Variants of a minibinder against a bacterial pyridoxamine 5'-phosphate oxidase domain protein

The starting design is a 63-residue minibinder that rests its first two helices against a bacterial pyridoxamine 5'-phosphate oxidase N-terminal domain-containing protein. Every structure here, and every verdict on whether a mutation helps, harms or preserves binding, comes from computation rather than measurement.

Target: MAILTEEDLALLAEPQLAHVATIEADGTPHVTPVWVDTDGEHIVFNTAKGRQKYVNIARNPVVAVSVVDKADDFRTLWVKGTAELVTEGADEHIDRLAQKYLGQDTYPFRRPGEERVIVRITPTEKLGRG

Starting design: MMTPEEILEMLKEIAKKMKDKQYFEIFARGILADELDGGYMSPKEVEEIFKELVDFWDEEVGR

This is the structural model for those sequences.
Amino acid sequence: MAILTEEDLALLAEPQLAHVATIEADGTPHVTPVWVDTDGEHIVFNTAKGRQKYVNIARNPVVAVSVVDKADDFRTLWVKGTAELVTEGADEHIDRLAQKYLGQDTYPFRRPGEERVIVRITPTEKLGRG
Amino acid sequence: MMTPEEILEMLKEIAKKMKDKQYFEIFARGILADELDGGYMSPKEVEEIFKELVDFWDEEVGR
Repeated sequence: MAILTEEDLALLAEPQLAHVATIEADGTPHVTPVWVDTDGEHIVFNTAKGRQKYVNIARNPVVAVSVVDKADDFRTLWVKGTAELVTEGADEHIDRLAQKYLGQDTYPFRRPGEERVIVRITPTEKLGRG
Repeated sequence: MMTPEEILEMLKEIAKKMKDKQYFEIFARGILADELDGGYMSPKEVEEIFKELVDFWDEEVGR
């Protein structure tokens, strides 16, 4: 059963800001914004090894995501999900996000030695009306 | 290795190329959040840089 509707997928395809909650070792929440997209089934974003959200997800894959249309406070997506860390294709993925958000072919803020990681979120529960 | 000041200058150059302030702000917030989460910027630095970027847009780009 697909939790994400066509409207949810459209919102994720737009250059919106997503807020991703992860769980720290002591059980407290960590929330930061990310650039987001979708593959038609998952909520997807990009991070790097060593970021706090990466460390949290590697320990505990339970996440929550909030997306609110910047132009319409009532157009929203709120979900709980389970995150999977995927290294294959991660460099290409952050470049695609740079194209979406910047119109540039490559992500210009790479740091030497940084390992990018795709976070692929399978929604498990949709909260509210969406 | 990029410093907070170098990030700011790169974001200013990107701002000059963008047409829409709202999209620029979304983009800039994404970059700054990644720097914060990586430990490369403090919350105070993120706040100061974002304010400077908005002021830069209003004064130099959106005129």

On the binder's first helix, I7, M10, L11 and I14 gather around F109, in a target loop. On the second, I26, F27 and I31 cover a largely hydrophobic patch that includes target L17, W35, Y101 and L102. Further along, binder D34 forms salt bridges with target R51 and R116, binder E35 with target R111, and binder D37 with target K53. Mutations always refer to the binder. Each design is built on and compared with the reference, the best design so far, which is initially the starting sequence.

1. M10->W replaces a first-helix methionine that lies against target P108 and F109. Predicted binding is weaker, and the reference stands. No reliable bound arrangement emerges, so the new contacts are unknown. A rigid indole may fit this loop less easily than a flexible methionine.

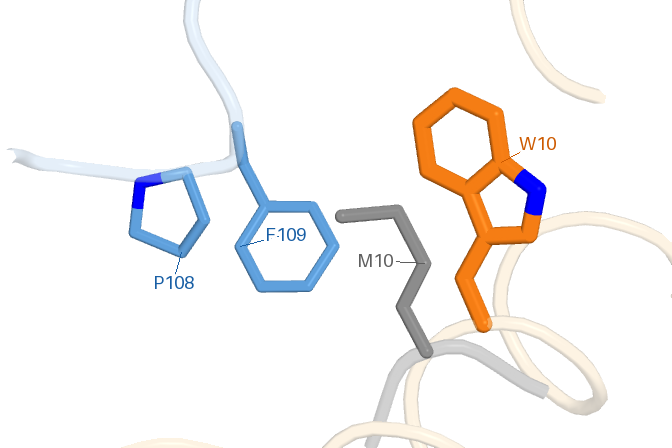
M10->W beside target P108 and F109, with the old side chain in gray, the new one in orange and target residues in blue. These views use one predicted model apiece and draw its polar contacts as dashes; a bond that most other predictions lack is treated as absent in the text.

2. G38->W adds a large side chain to the second helix, where glycine only grazes target R51. The predicted effect is roughly neutral, and the mutation is not kept. The tryptophan meets target R111 and the binder shifts: its K17 gains a hydrogen bond to the backbone of target G103, while its M2 loses one to target R111. Gains and losses may cancel.

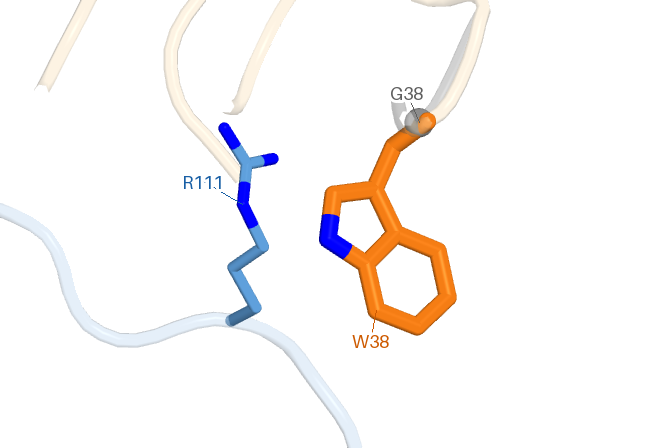
G38->W near target R111, with the old binder laid onto the new pose.

3. E35->D/Y40->E shortens the glutamate paired with target R111 and replaces a loop tyrosine resting on the same arginine. The predicted effect is negative. The complex is too uncertain to read contacts from, and neither mutation can be blamed alone. More negative charge near the arginine apparently does not make up for lost reach or aromatic surface.

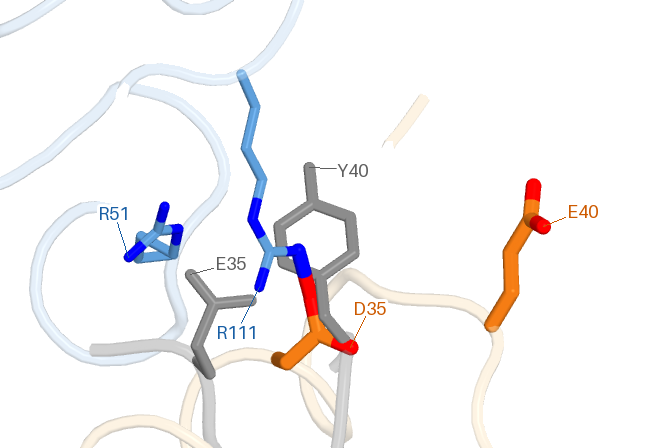
E35->D/Y40->E with target R51 and R111.

4. Y23->L swaps a second-helix tyrosine touching target P15 for a smaller aliphatic residue. The modelled interface improves, and this design becomes the reference. Leucine touches the same proline, so the contacts do not explain the gain. Its greater preference for a helix may contribute.

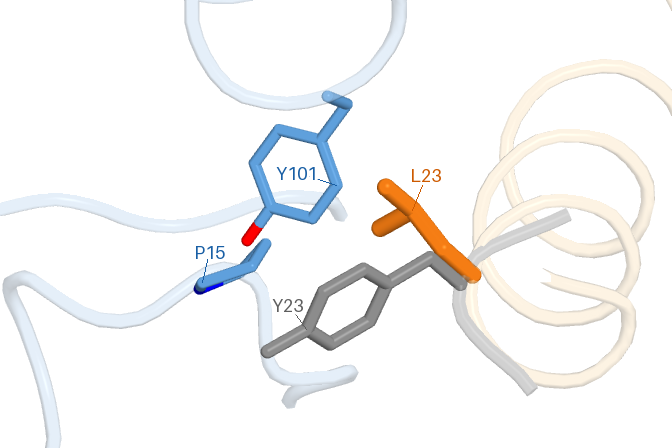
Y23->L with target P15 and Y101.

5. E35->A removes the carboxylate that forms a salt bridge with target R111. The modelled interface deteriorates. Alanine makes no lasting contact with the target, and binder I7 comes away from target F109. Leaving the arginine without a partner at this position is the likely cost.

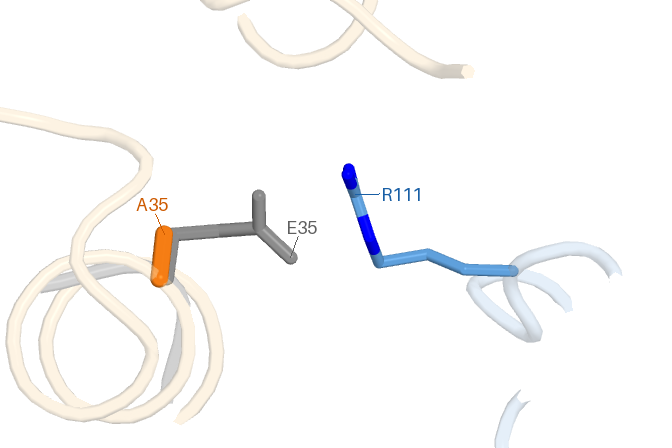
E35->A beside target R111.

6. L11->V/M18->W shortens a first-helix contact with target F109 and enlarges a loop residue that just brushes target Y101 and L102. The pair gives weaker predicted binding. Valine still reaches target F109 and tryptophan settles against target L102, but binder D37 loses hydrogen bonds to target H30 and Q52. Either mutation might alter the binder's seating enough to disturb that polar site.

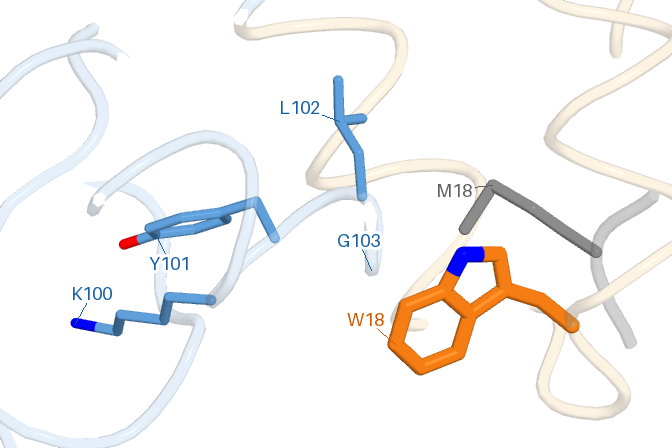
M18->W with target K100, Y101, L102 and G103.

7. M10->W/M18->V changes the methionine against target P108 and F109 together with the one at the edge of target Y101 and L102. The predicted effect is negative. Tryptophan keeps its predecessor's partners, valine finds no stable contact, and binder I14 separates from target L102 and F109. Crowding by the indole would agree with design 1, although the valine's share is unknown.

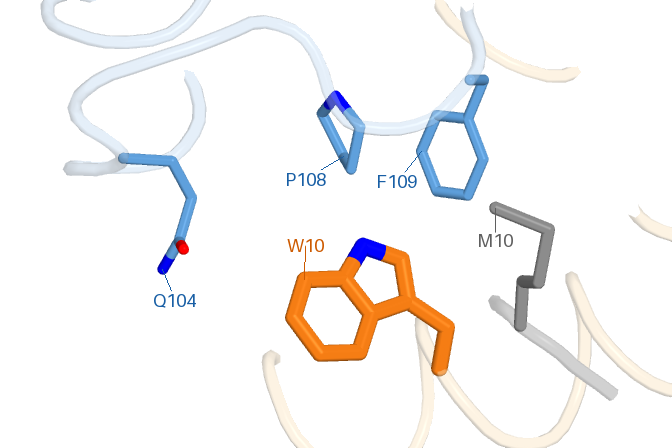
M10->W with target Q104, P108 and F109.

8. D37->T replaces a second-helix aspartate that hydrogen-bonds to target H30 and the backbone of target Q52 and K53, and also pairs with that lysine's charge. Predicted binding is much weaker. Threonine touches and hydrogen-bonds to target R51, but the rest of the network disappears. A neutral, branched side chain probably cannot satisfy a site that offers a positive charge and several hydrogen-bond donors.

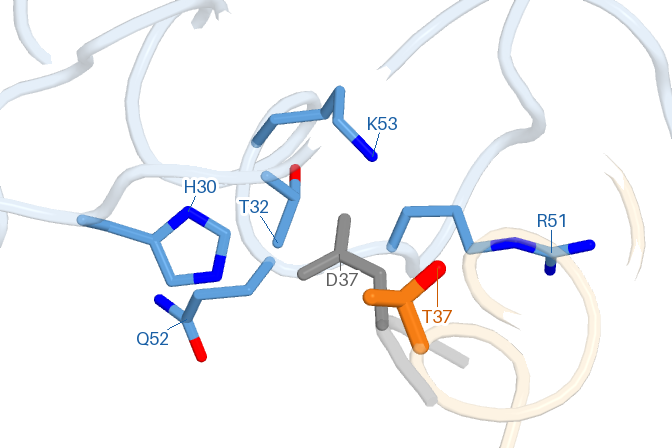
D37->T among target H30, T32, R51, Q52 and K53.

9. L11->M/I14->L makes conservative exchanges on the first helix, where both residues touch target F109 and the isoleucine also touches target L102. The modelled interface deteriorates. Those contacts survive, and the new leucine even reaches target Q104, so the contacts offer no clear explanation. Side-chain shape may matter here as well as hydrophobicity.

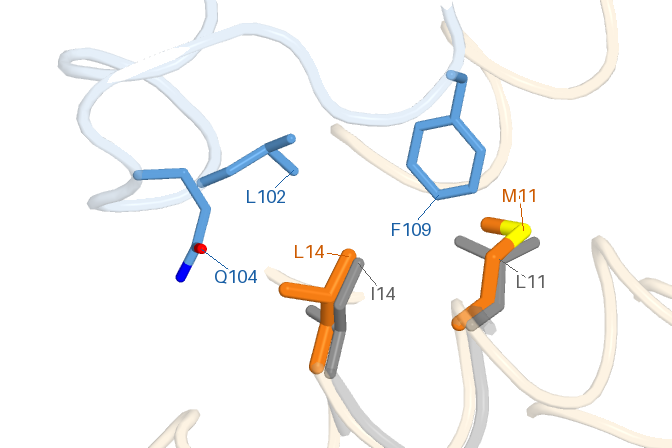
L11->M/I14->L with target L102, Q104 and F109.

10. I31->T/A33->E makes two second-helix positions polar: the isoleucine lies against target W35, Y107 and F109, and the alanine against target P33. The result is weaker predicted binding. Threonine retains only target F109, glutamate stays on target P33, and binder D37 loses hydrogen bonds to target H30 and Q52. Reduced hydrophobic cover and an extra charge in an already acidic stretch are both plausible causes.

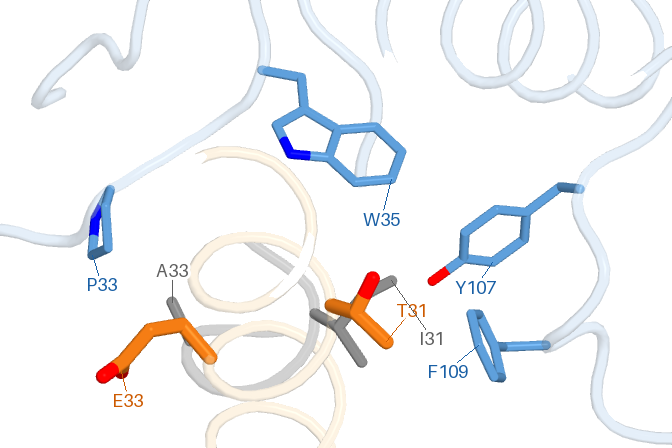
I31->T/A33->E with target P33, W35, Y107 and F109.

11. M10->F/D37->S replaces the methionine on target P108 and F109 and the aspartate held by target H30, Q52 and K53. The predicted effect is strongly negative. The binder cannot be placed with confidence. Design 8 makes the missing carboxylate the likelier cause, though phenylalanine may add to the loss.

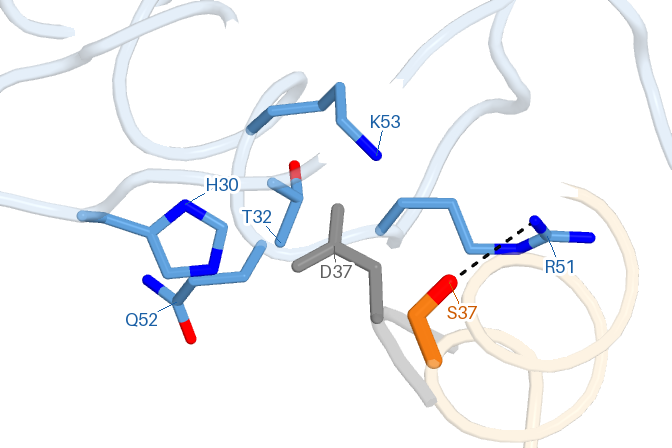
D37->S among target H30, T32, R51, Q52 and K53.

12. E35->W puts an aromatic ring in place of the glutamate paired with target R111. Predicted binding is weaker, so design 4 remains the reference. The indole lies against the arginine, while binder M2 loses its backbone hydrogen bond to it. In this background, the ring contact seems not to repay the lost polar interactions.

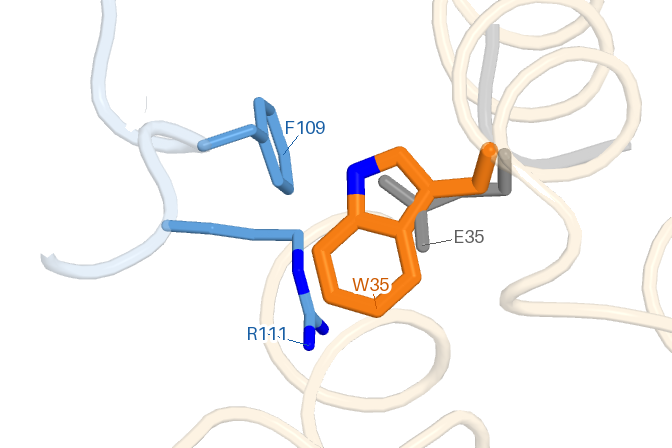
E35->W with target F109 and R111.

13. G30->F places a bulky ring in the second helix, where glycine faintly contacts target L17 and W35. The modelled interface deteriorates sharply. There is no dependable complex to inspect. The glycine probably lets the helix approach the target closely, so its sparse contacts need not mean that there is room to fill.

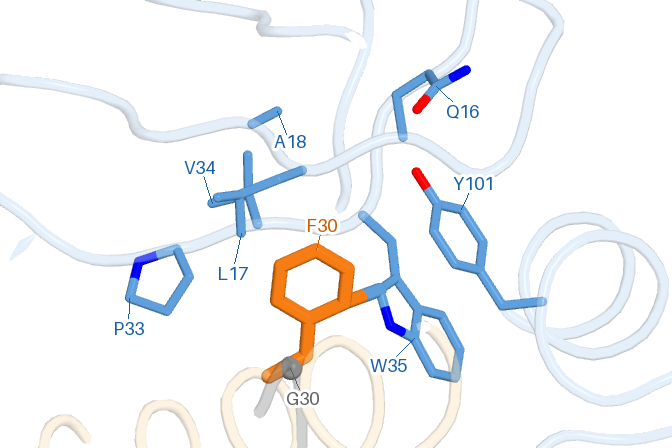
G30->F with target residues including L17, P33, W35 and Y101.

14. D37->G deletes the side chain that engages target H30, Q52 and K53. Predicted binding becomes far weaker, and no trustworthy placement is found. Glycine can supply neither the salt bridge nor the side-chain hydrogen bonds, and may also loosen the helix. Together with the threonine and serine designs, this points to a need for the carboxylate.

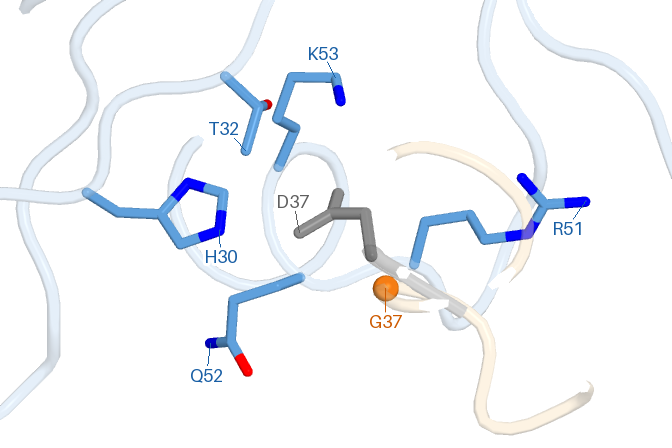
D37->G among target H30, T32, R51, Q52 and K53.

15. F27->M/E35->W replaces the second-helix phenylalanine against target W35, L102 and F109, along with the glutamate paired with target R111. The modelled interface improves greatly, and both mutations pass into the new reference. Methionine touches target W35, Y101 and L102, with a backbone hydrogen bond to that tryptophan, while the binder's new tryptophan rests on target R111. Only F27->M separates this design from design 12, so it accounts for the turnaround, at least in this pairing. A slimmer side chain likely lets the helix seat better.

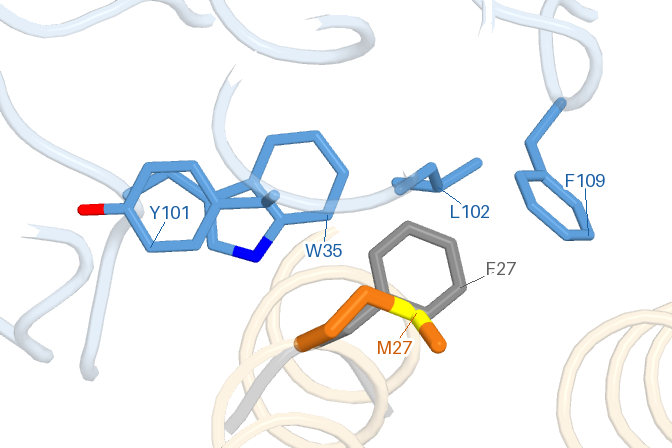
F27->M with target W35, Y101, L102 and F109.

16. M1->W/D37->N enlarges the terminal residue on target R111 and turns the aspartate at target H30, Q52 and K53 into its neutral amide. The predicted effect is heavily negative. Tryptophan touches target R111 and P112, but asparagine only skims target T32, R51 and K53. The mutations are not separated, yet the vanished network suggests that aspartate's size without its charge is insufficient.

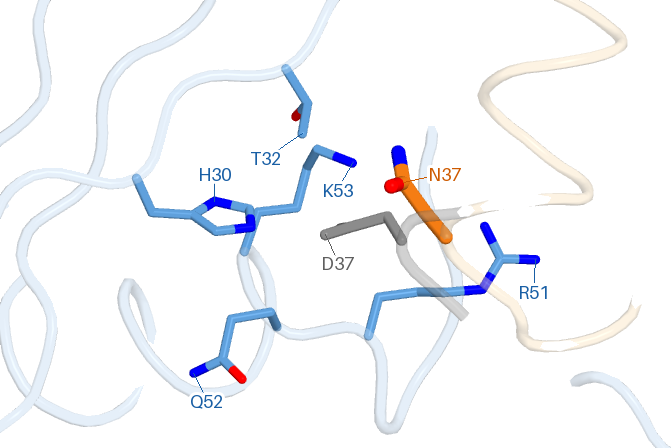
D37->N among target H30, T32, R51, Q52 and K53.

17. I14->W/W35->Q enlarges the isoleucine on target L102 and F109 and replaces the binder tryptophan on target R111. Predicted binding is weaker, leaving design 15 as the reference. The new indole additionally reaches target Q104 and P108, and glutamine hydrogen-bonds to target R111 and the F109 backbone. However, binder L11, M27 and D37 lose contacts with target F109, W35 and H30, respectively. The local gains may come at the expense of the overall fit.

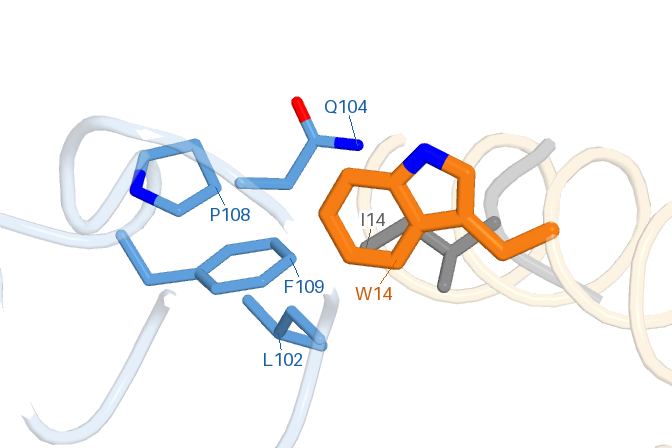
I14->W with target L102, Q104, P108 and F109.

18. M27->A trims the side chain against target W35, Y101 and L102 to a methyl group. Predicted binding is stronger, and this design takes over as the reference. Alanine keeps the backbone hydrogen bond to target W35 and still touches target Y101 and L102. Binder I14 now reaches target Q104, and binder I31 reaches target L102. The progression from phenylalanine through methionine to alanine suggests that less bulk here lets neighboring residues close in.

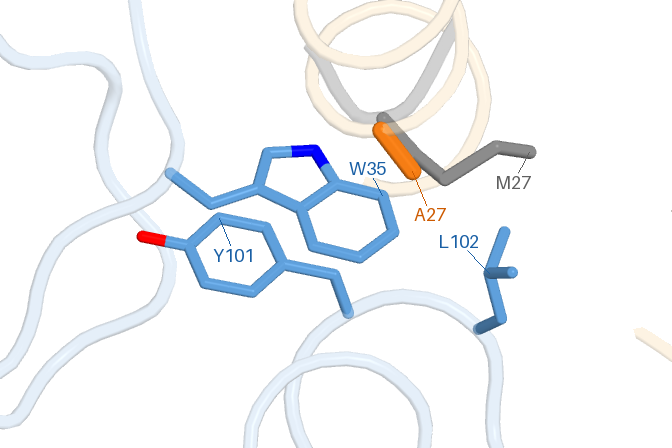
M27->A with target W35, Y101 and L102.

19. G30->F, now in the background of design 18, replaces the glycine lightly touching target L17 and W35. The predicted effect is negative, and the reference is unchanged. This time the ring finds a place against target V34, W35, I94 and Y107, but binder D37 loses hydrogen bonds to target H30 and Q52, and binder D34 approaches the like-charged target E114. The ring probably pushes the acidic part of the helix out of position.

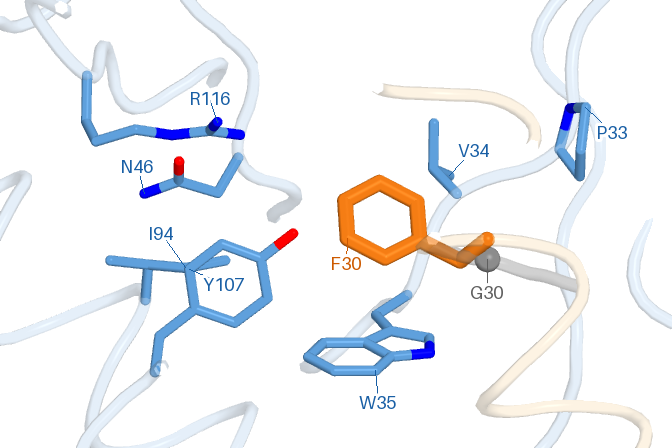
G30->F with target residues including V34, W35, I94 and Y107.

The best design overall is design 18, which carries Y23->L/F27->A/E35->W relative to the start. Its predicted binding is far stronger than the starting design's, and its interface is modelled with confidence.

Final design: MMTPEEILEMLKEIAKKMKDKQLFEIAARGILADWLDGGYMSPKEVEEIFKELVDFWDEEVGR

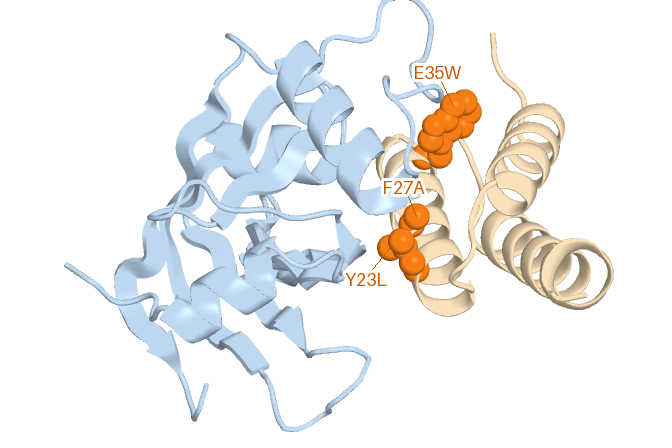
The whole final complex, with the target in pale blue, the binder in pale orange and the side chains that differ from the start as orange spheres.

The predictions favor, above all, an aspartate at binder position 37, where it engages target H30, the backbone of target Q52 and K53, and that lysine's charge. Every design that replaces it fares much worse. Nearby, binder D34 pairs with target R51 and R116, though no mutation tests its importance.

They also favor small residues where the second helix passes target W35: alanine at binder position 27 and glycine at 30, with phenylalanine best avoided at both. Around them, the preferred design has leucine at 23 on target P15, isoleucines at 26 and 31 over the hydrophobic patch, and alanine at 33 on target P33. Making 31 and 33 polar together is unfavorable. Binder position 35 appears to need a side chain long enough to engage target R111. Tryptophan serves in the final design, but glutamate does better in the only direct comparison.

On the first helix, the predictions favor keeping binder M10, L11 and I14 around target F109. Tryptophan at 10 is unfavorable on its own, while the evidence for 11 and 14 comes from paired mutations. Across the interface, the thing to avoid is added bulk that gains a local contact but disturbs the close fit of the second helix or the hydrogen bonds of binder D37.